The surface this binder covers is a mostly helical patch on a SnoaL-like domain-containing protein from Hyphomicrobiales. It combines nonpolar side chains with charged ones, some of them on neighboring loops.

Target sequence: MPALSPQSEKAHPEISHTEGGKPVMHGVDVVKNVYDAYAKRDIVGAMAHCSDDVVFRWVAEPEAPYIGTGNGKHEFLARLVALDRDFEYRRFVPVDIVDGGDKIAAQVEIHLTRRTTGRELVMRTADFWTIRDGKVIEMVEYYDTALAASVL

The starting design is a helical minibinder of 85 residues: NLEELKFLKDVIQIIIRKAKNYPELVEEFVKLVTKYFKLKDKLWKEAKKIYKKYKKKGDFGDEYIKELKELLKEVEKEVKELEKQ

A model of the two together, with the target as the first chain:
């Protein structure tokens, strides 16, 4: 079930803080906007929420497929190219998002088809986001490495 | 070099798939690759010439895809030749 808008939660007022005279978006809303953009295949929109020096980490055993660290937006884009080479993304479903203020955790289901075999799978991830000044500065993702290895 | 050509192969394949399924997203993807990767290979220059031709026509349809598939064959040939070395 995608977490596409604040209306999927109970309605109550959100308090926004300002710094330097500009509104600072709450961390959970930044993450929701990234997921919404990614679900619509709007990579430009998703990357606009990241700082230029953002760090992405995919955490697993050293020999796991797709493991790595991406420094900056260009290395993130390189990972997206490699994943698109191997998989068609059918659905991107943020199942649950835990609001920790500047730290956000999310459970995600990613529905994929391996292009070479046509095999369908659901990759489940746990994503940990760090937000500063309304921008993503770090994202750490844990994923099912046994499933990833089995479909390569 | 081989790494750049392999990356270019993957990029062209993505552009072809976007032209087939999400033609409205071709421009943004080409712009992202251009912005974030300083690809210097002559075949990327050719990919950009093809992109500019069809952007000018306003049509990322079948003829664009056909020209990209021909370019992809050239890239794949170069990759295979370098892998033999």
């Amino acid at each position: 079930m995608p977490a596409l808008s604040p209306q999927s939660e109970k309605a109550h007022p959100e308090i926004s803080h300002t710094e330097g005279g500009k509104p600072v978006m709450h961390g959970v809303d930044v993450v929701k906007n990234v997921y919404d953009a990614y679900a619509k295949r709007d990579i430009v929109g998703a990357m606009a929420h990241c700082s230029d020096d953002v760090v992405f980490r995919w955490v697993a055993e050293p020999e796991a497929p797709y493991i790595g660290t991406g420094n900056g937006k260009h290395e993130f884009l390189a990972r997206l190219v490699a994943l698109d080479r191997d998989f068609e993304y059918r659905r991107f479903v943020p199942v649950d998002i835990v609001d920790g203020g500047d730290k956000i955790a999310a459970q995600v289901e990613i529905h994929l088809t391996r292009r070479t075999t046509g095999r369908e799978l659901v990759m489940r991830t746990a994503d940990f986001w760090t937000i500063r000044d309304g921008k993503v500065i770090e994202m750490v993702e844990y994923y099912d490495t046994a499933l990833a290895a089995s479909v390569l | 070099n081989l790494e750049e050509l392999k990356f270019l192969k993957d990029v062209i394949q993505i552009i072809i798939r976007k032209a087939k399924n999400y033609p409205e997203l071709v421009e943004e993807f080409v712009k992202l690759v251009t912005k974030y990767f300083k690809l210097k290979d002559k075949l990327w220059k050719e990919a950009k010439k093809i992109y500019k031709k069809y952007k000018k026509k306003g049509d990322f349809g079948d003829e664009y895809i056909k020209e990209l598939k021909e370019l992809l064959k050239e890239v794949e040939k170069e990759v295979k030749e370098l892998e033999k070395q």

The binder's first helix lies against target V81, D84, R85 and R115. Its second helix and the flanking loops cover target R41, I43, V44, M47, K73, H74, L77 and A78. All structures and binding outcomes here are computed, and none has been measured. Each step alters the working design, meaning the best one so far.

## Step 1: D10E, R17E and F29I

Is a variant with D10E, R17E and F29I at least as good as the starting design?

No, it is predicted to fall far short, and it has no reliable placement on the target. Binder R17, on the first helix, normally forms a salt bridge with target D84 and hydrogen bonds to its backbone, so glutamate there plausibly brings repulsion. The other changes may contribute, since binder D10 pairs with target R85 and binder F29 grazes target V81.

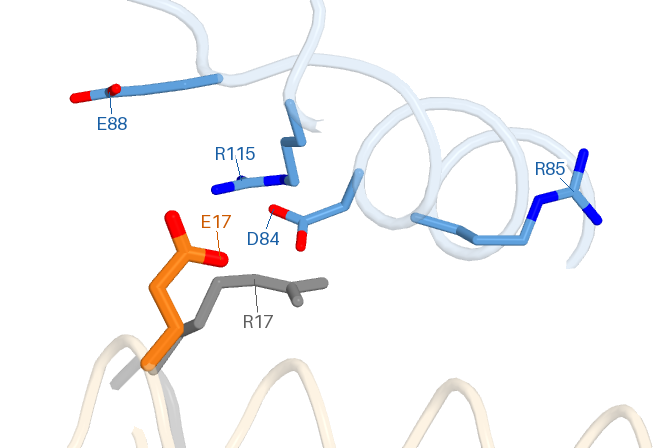
R17E is overlaid on the earlier pose near target D84, R85, E88 and R115, with the old side chain gray, the new one orange and target residues blue. Here and below, any dashes link polar atoms that lie close in one sampled model; some don't hold up in repeat predictions, and the text doesn't count them.

## Step 2: R17D and L32V

Would R17D with L32V be a setback?

Yes, predicted binding worsens sharply, leaving no trustworthy pose. An acid again replaces the partner of target D84. Meanwhile binder L32, which rests on target I43, V44, M47 and L77 from the second helix, is shortened. Either change could be responsible.

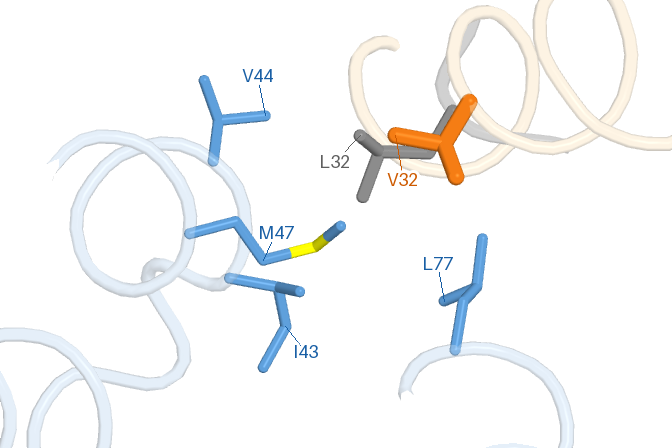
L32V is overlaid on the earlier pose beside target I43, V44, M47 and L77.

## Step 3: Y36E

With Y36E, is binding tightened or loosened?

Tightened, by the look of the prediction. The tyrosine on the binder's second helix lies against target M47, K73 and H74. Glutamate gives up M47, keeps K73 and H74, reaches target L77 and hydrogen bonds to the H74 backbone. Binder F7 also gains target A78. The new bond, and an acid near the target's lysine, may explain the gain. Y36E enters the working design.

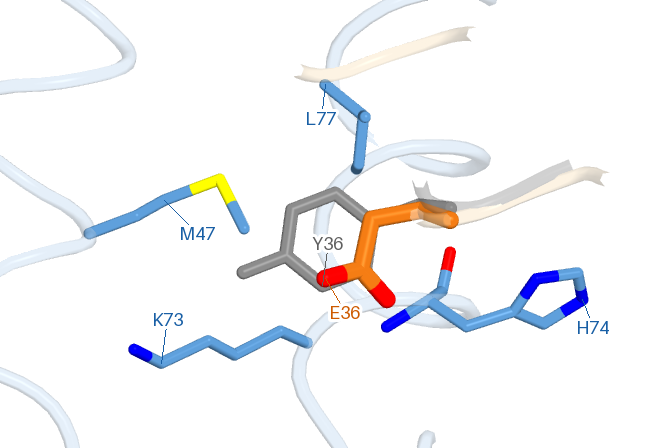
Y36E is shown with target M47, K73, H74 and L77.

## Step 4: L32F

Does L32F give better affinity than the working design has?

No, its predicted affinity is poorer. The ring keeps leucine's contacts with target V44, M47 and L77 and adds K73. However, binder E36 loses target K73 and its bond to the H74 backbone, while binder R17 loses its bond to the target D84 backbone. In this setting, the extra bulk may nudge other contacts out of place.

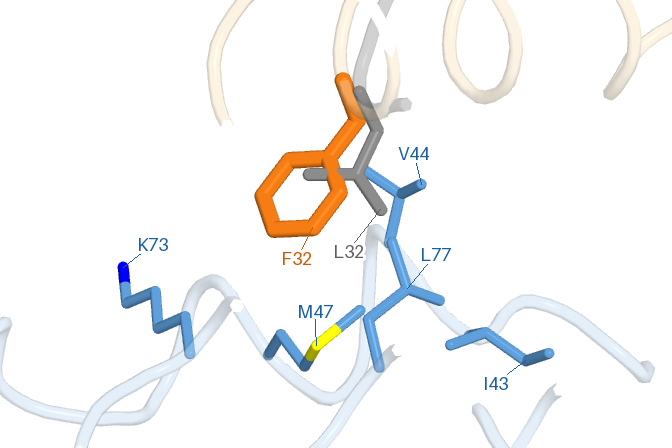
L32F is shown among target I43, V44, M47, K73 and L77.

## Step 5: K18V, L25N and E28I

The working design sets the bar. Do K18V, L25N and E28I together clear it?

No, the prediction falls far below it, with no dependable binding arrangement. Valine cannot make the hydrogen bond from binder K18 to the target R41 backbone, and asparagine is a polar substitute for binder L25, which leans on that same arginine. Binder E28 touches target V44 near D42. Losing the hold on R41 is a possible cause, but no change is isolated.

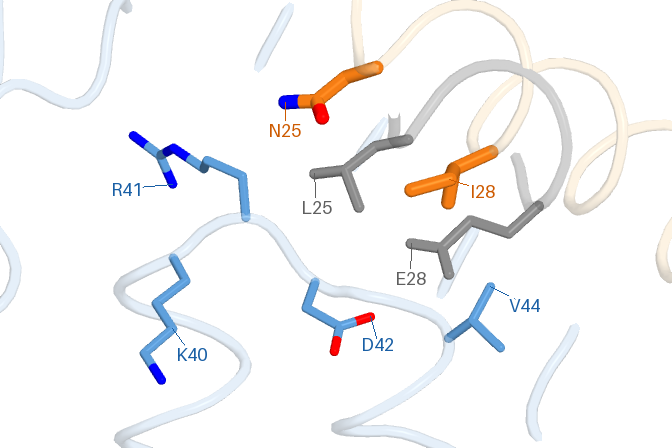
L25N and E28I are shown with target K40, R41, D42 and V44.

## Step 6: L32V

Would L32V alone move the binder backward?

Yes, modelled binding becomes much worse. Valine still meets target V44 and L77 but no longer reaches M47. Binder Y22 also loses its hydrogen bond to target R41, and binder E36 loses target K73. Valine seems too short to fill this nonpolar patch, and the effect may spread along the interface.

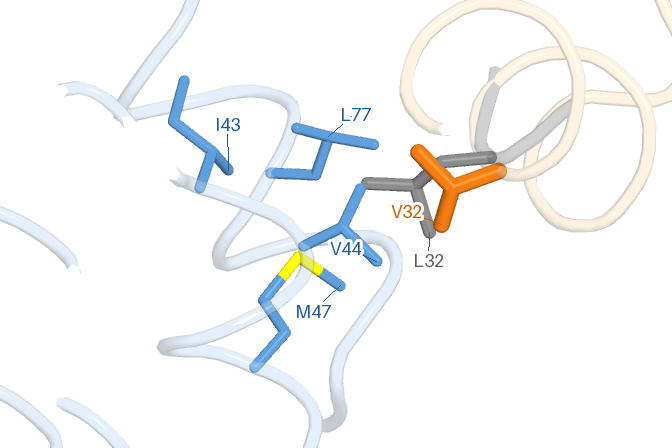
L32V is shown against target I43, V44, M47 and L77.

## Step 7: K9R

Does K9R tighten or loosen the binder's hold?

Seemingly neither, as computed. Binder K9, on the first helix, has no lasting contact with the target. Arginine comes near the similarly charged target R85 without adding a favorable interaction. The working design keeps lysine.

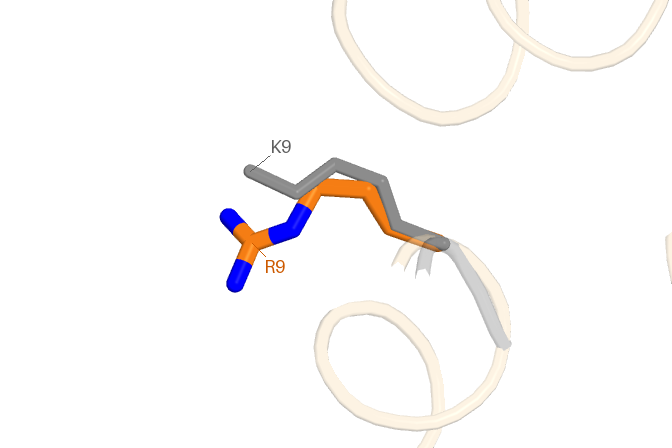
K9R is shown with no target residue close enough to draw.

## Step 8: F7V, R17Y and F37L

Do F7V, R17Y and F37L improve on the working design's affinity?

No, expected affinity is far poorer, and the binder's position is uncertain. Smaller side chains replace binder F7, which covers target A78 and V81, and binder F37, which covers target H74, L77 and A78. Tyrosine at binder position 17 also lacks the charge to pair with target D84. Both lost packing and lost charge could matter.

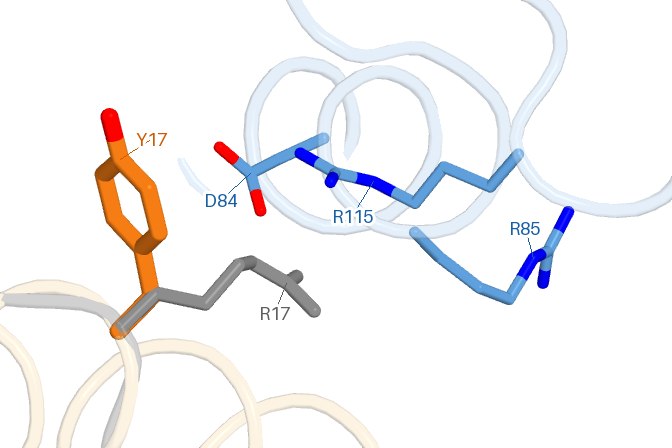
R17Y is overlaid on the earlier pose near target D84, R85 and R115.

## Step 9: D10S and R17Q

Does a variant with D10S and R17Q measure up to the working design?

No, it is predicted to miss by a wide margin, and no convincing complex emerges. Binder D10 and R17 form salt bridges with target R85 and D84, respectively. Serine and glutamine can hydrogen bond but are neutral, which suggests that polarity alone cannot replace this matched arrangement of charges.

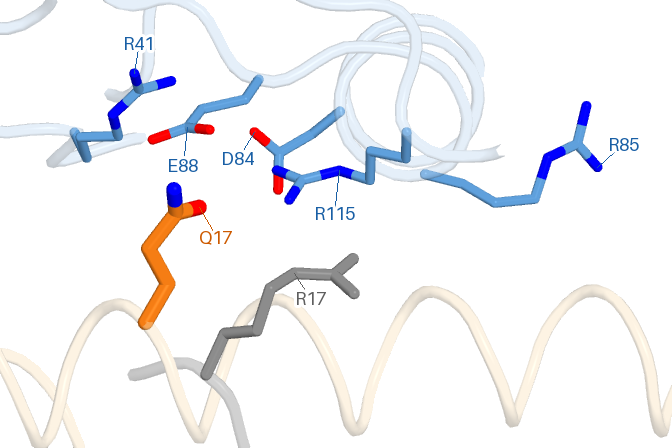
R17Q is shown with target R41, D84, R85, E88 and R115.

## Step 10: R17K and E28N

Would the binder lose ground with R17K and E28N?

Yes, computed binding drops steeply, with no well-defined pose. Charge alone does not explain this: lysine stays positive for target D84, and asparagine removes an acid near target D42. Arginine's reach and broad hydrogen-bonding tip may be needed, or the contact between binder E28 and target V44 may matter.

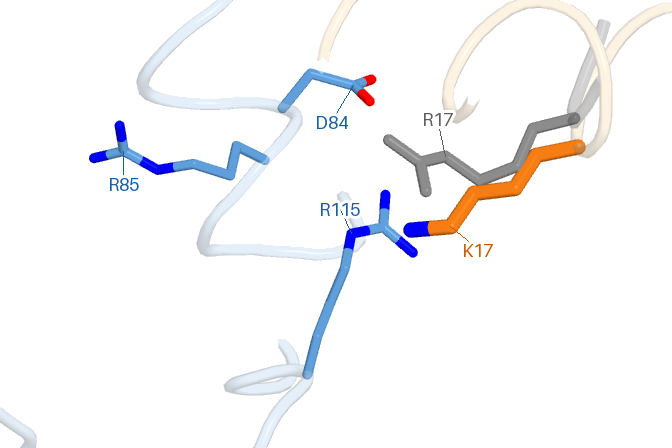
R17K is overlaid on the earlier pose near target D84, R85 and R115.

## Step 11: K9R and I14T

With K9R and I14T together, is binding tighter or looser?

Tighter, according to the prediction. Binder I14, on the first helix, touches target V81 and D84. Threonine lets go of V81 but stays against D84 and hydrogen bonds to it. Binder R9 again sits near target R85, while binder E36 loses target K73 and its bond to the H74 backbone.

Because K9R alone makes little difference, I14T probably supplies the gain, a hydroxyl being a better neighbor for aspartate than a hydrocarbon is. Both changes join Y36E in the working design.

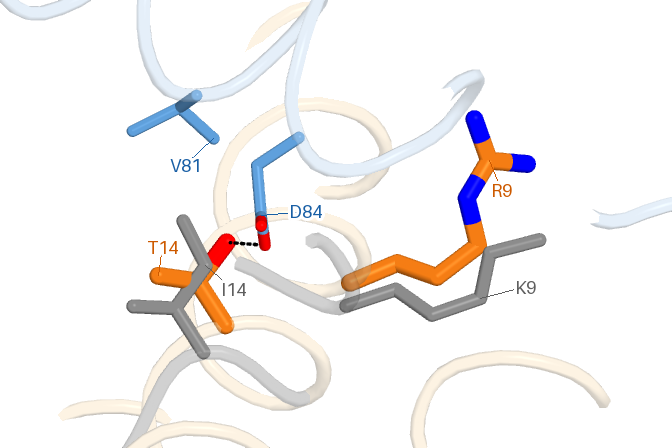
I14T and K9R are shown with target V81 and D84.

## Step 12: L32F and F37V

Does L32F paired with F37V raise affinity?

No, predicted affinity is about equal. Binder F32 adds target M47 and K73 to V44 and L77, whereas V37, in the binder's loop, retains only target H74. Binder D10 and T14 gain target V81 and binder F29 gains target L77, but binder E36 loses target H74 and L77. The smaller loop residue may make room for the ring, although the working design has also changed since step 4. Neither change is kept.

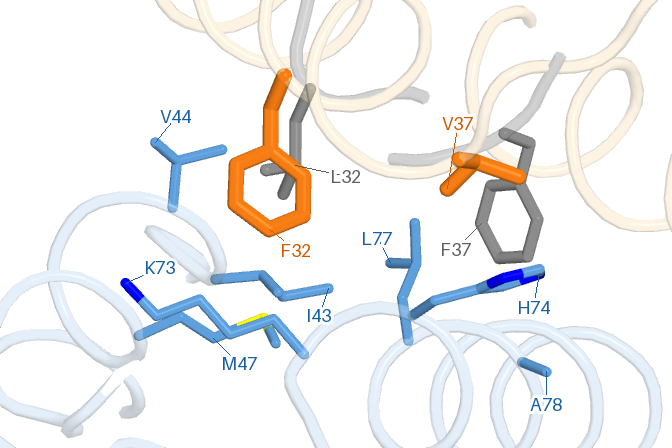
L32F and F37V are shown with target I43, V44, M47, K73, H74, L77 and A78.

## Step 13: E28K

Is the E28K variant at least the equal of the working design?

Yes, it roughly matches it in the prediction. Lysine on the second helix turns a like-charge approach to target D42 into a salt bridge and still touches target V44. Elsewhere, binder V11 loses target V81. That loss may offset the bridge, or competition from water may make the bridge worth little. The working design keeps E28.

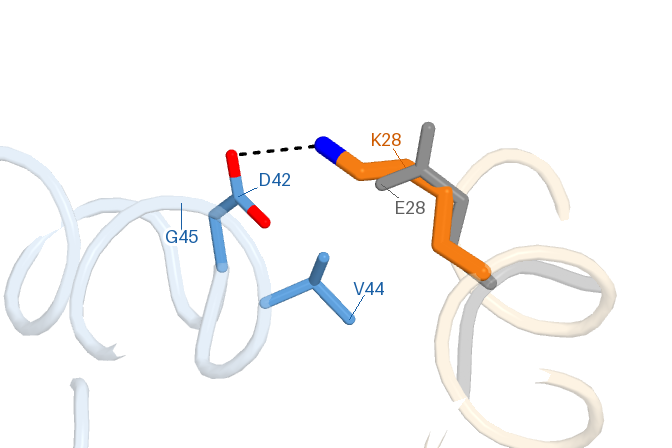
E28K is shown beside target D42, V44 and G45.

## Step 14: D10E, R17L and E36T

Would D10E, R17L and E36T set the binder back?

Yes, modelled binding is far weaker, and the binder cannot be placed with confidence. Leucine cannot form a salt bridge with target D84. D10E lengthens the partner of target R85, and E36T shortens a side chain lying on target H74 and L77. Losing arginine fits the earlier pattern, but its share is unknown.

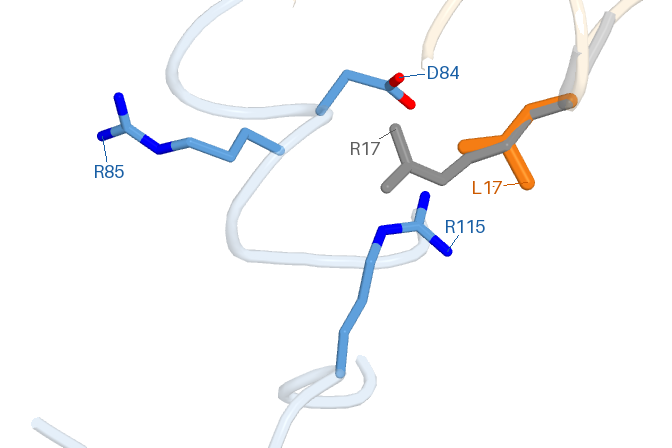
R17L is overlaid on the earlier pose near target D84, R85 and R115.

## Step 15: R17S, K18M and L32F

Do R17S, K18M and L32F tighten or loosen binding?

They are predicted to loosen it greatly, leaving the pose unresolved. Serine lacks the length and charge that binder R17 brings to target D84. Methionine removes the charge of binder K18, which here only brushes target R41 and I43, and phenylalanine adds bulk by target V44 and L77. Their effects cannot be separated.

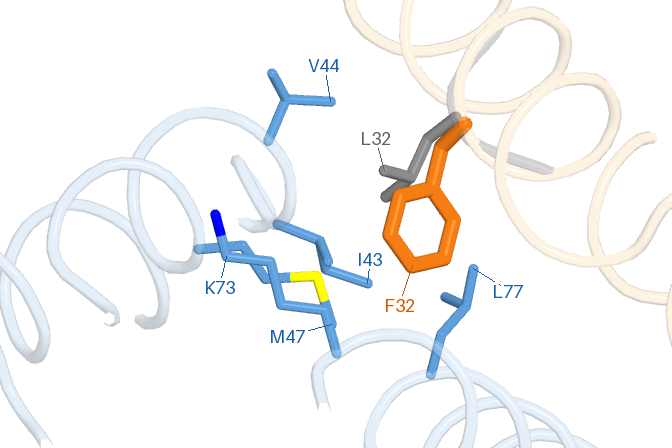
L32F is overlaid on the earlier pose among target I43, V44, M47, K73 and L77.

## Step 16: F7L and L32I

Is affinity better with F7L and L32I?

No, it is computed to be about the same. Binder L7 keeps target A78 but loses V81, while binder I32 keeps target V44 and L77 and adds M47. Binder R17 also settles against target D84. Both replacements remain sizeable and nonpolar, and the gains and losses may balance. The working design is unchanged.

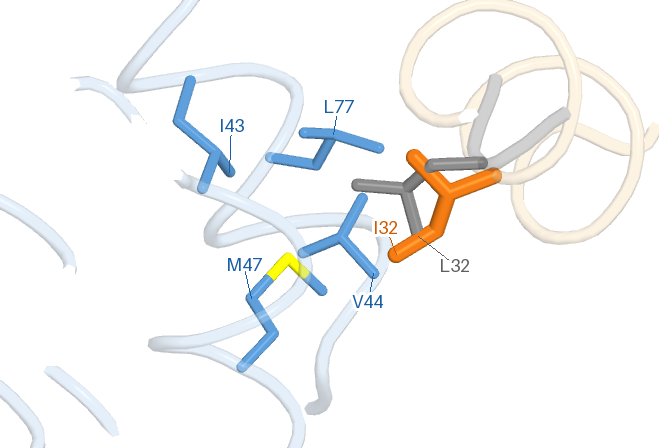
L32I is shown against target I43, V44, M47 and L77.

## Step 17: K42P, A47V and E81K

Do the binder changes K42P, A47V and E81K meet the working design's standard?

Yes, and they are predicted to surpass it. Binder positions 42 and 47 lie in the third helix and 81 in the fourth, and none steadily touches the target before or after. Binder F29 gains target I43, and the like-charge approaches of binder R9 to target R85 and binder E28 to target D42 disappear. A subtle shift of the helices is possible, but direct contacts do not explain the gain. All three changes are kept.

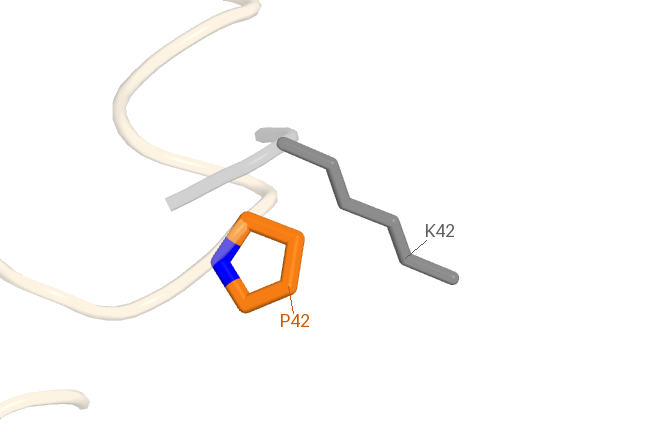
K42P is shown with no target residue close enough to draw.

## The resulting design

The best design overall comes from step 17 and carries K9R, I14T, Y36E, K42P, A47V and E81K. It has a confidently modelled interface and is predicted to bind far better than the start.

Final sequence: NLEELKFLRDVIQTIIRKAKNYPELVEEFVKLVTKEFKLKDPLWKEVKKIYKKYKKKGDFGDEYIKELKELLKEVEKEVKKLEKQ

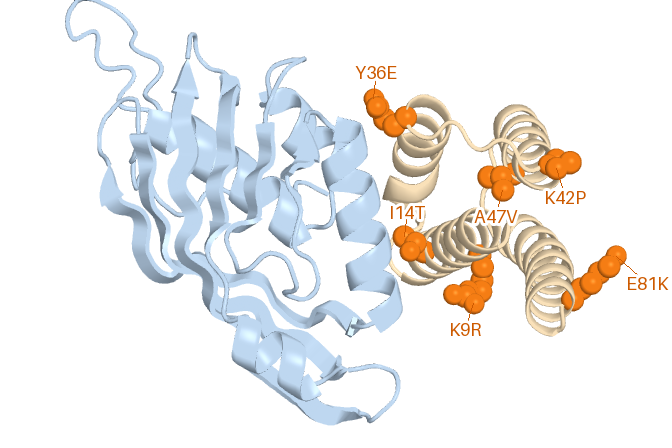
The whole final complex shows the target in pale blue and the binder in pale orange, with side chains that differ from the start as orange spheres.

On the binder's first helix, the predictions favor aspartate at 10 facing target R85, with threonine at 14 and arginine at 17 facing target D84. Every variant lacking R17 fares far worse, even with lysine, although each also carries other changes.

Over target V44 and L77, they favor leucine at binder position 32, with phenylalanines at 7 and 37 covering the patch around target A78. L32I with F7L is tolerated, as is L32F with F37V. Glutamate is preferred to tyrosine at binder position 36. Binder K18, Y22 and L25 hold target R41 through hydrogen bonds and packing, while binder position 28 accepts either charge.

The predictions argue against replacing binder R17, shrinking L32 to valine, enlarging it to phenylalanine on its own, or altering binder positions 18, 25 and 28 together in a way that strips the hydrogen bonding and packing around target R41.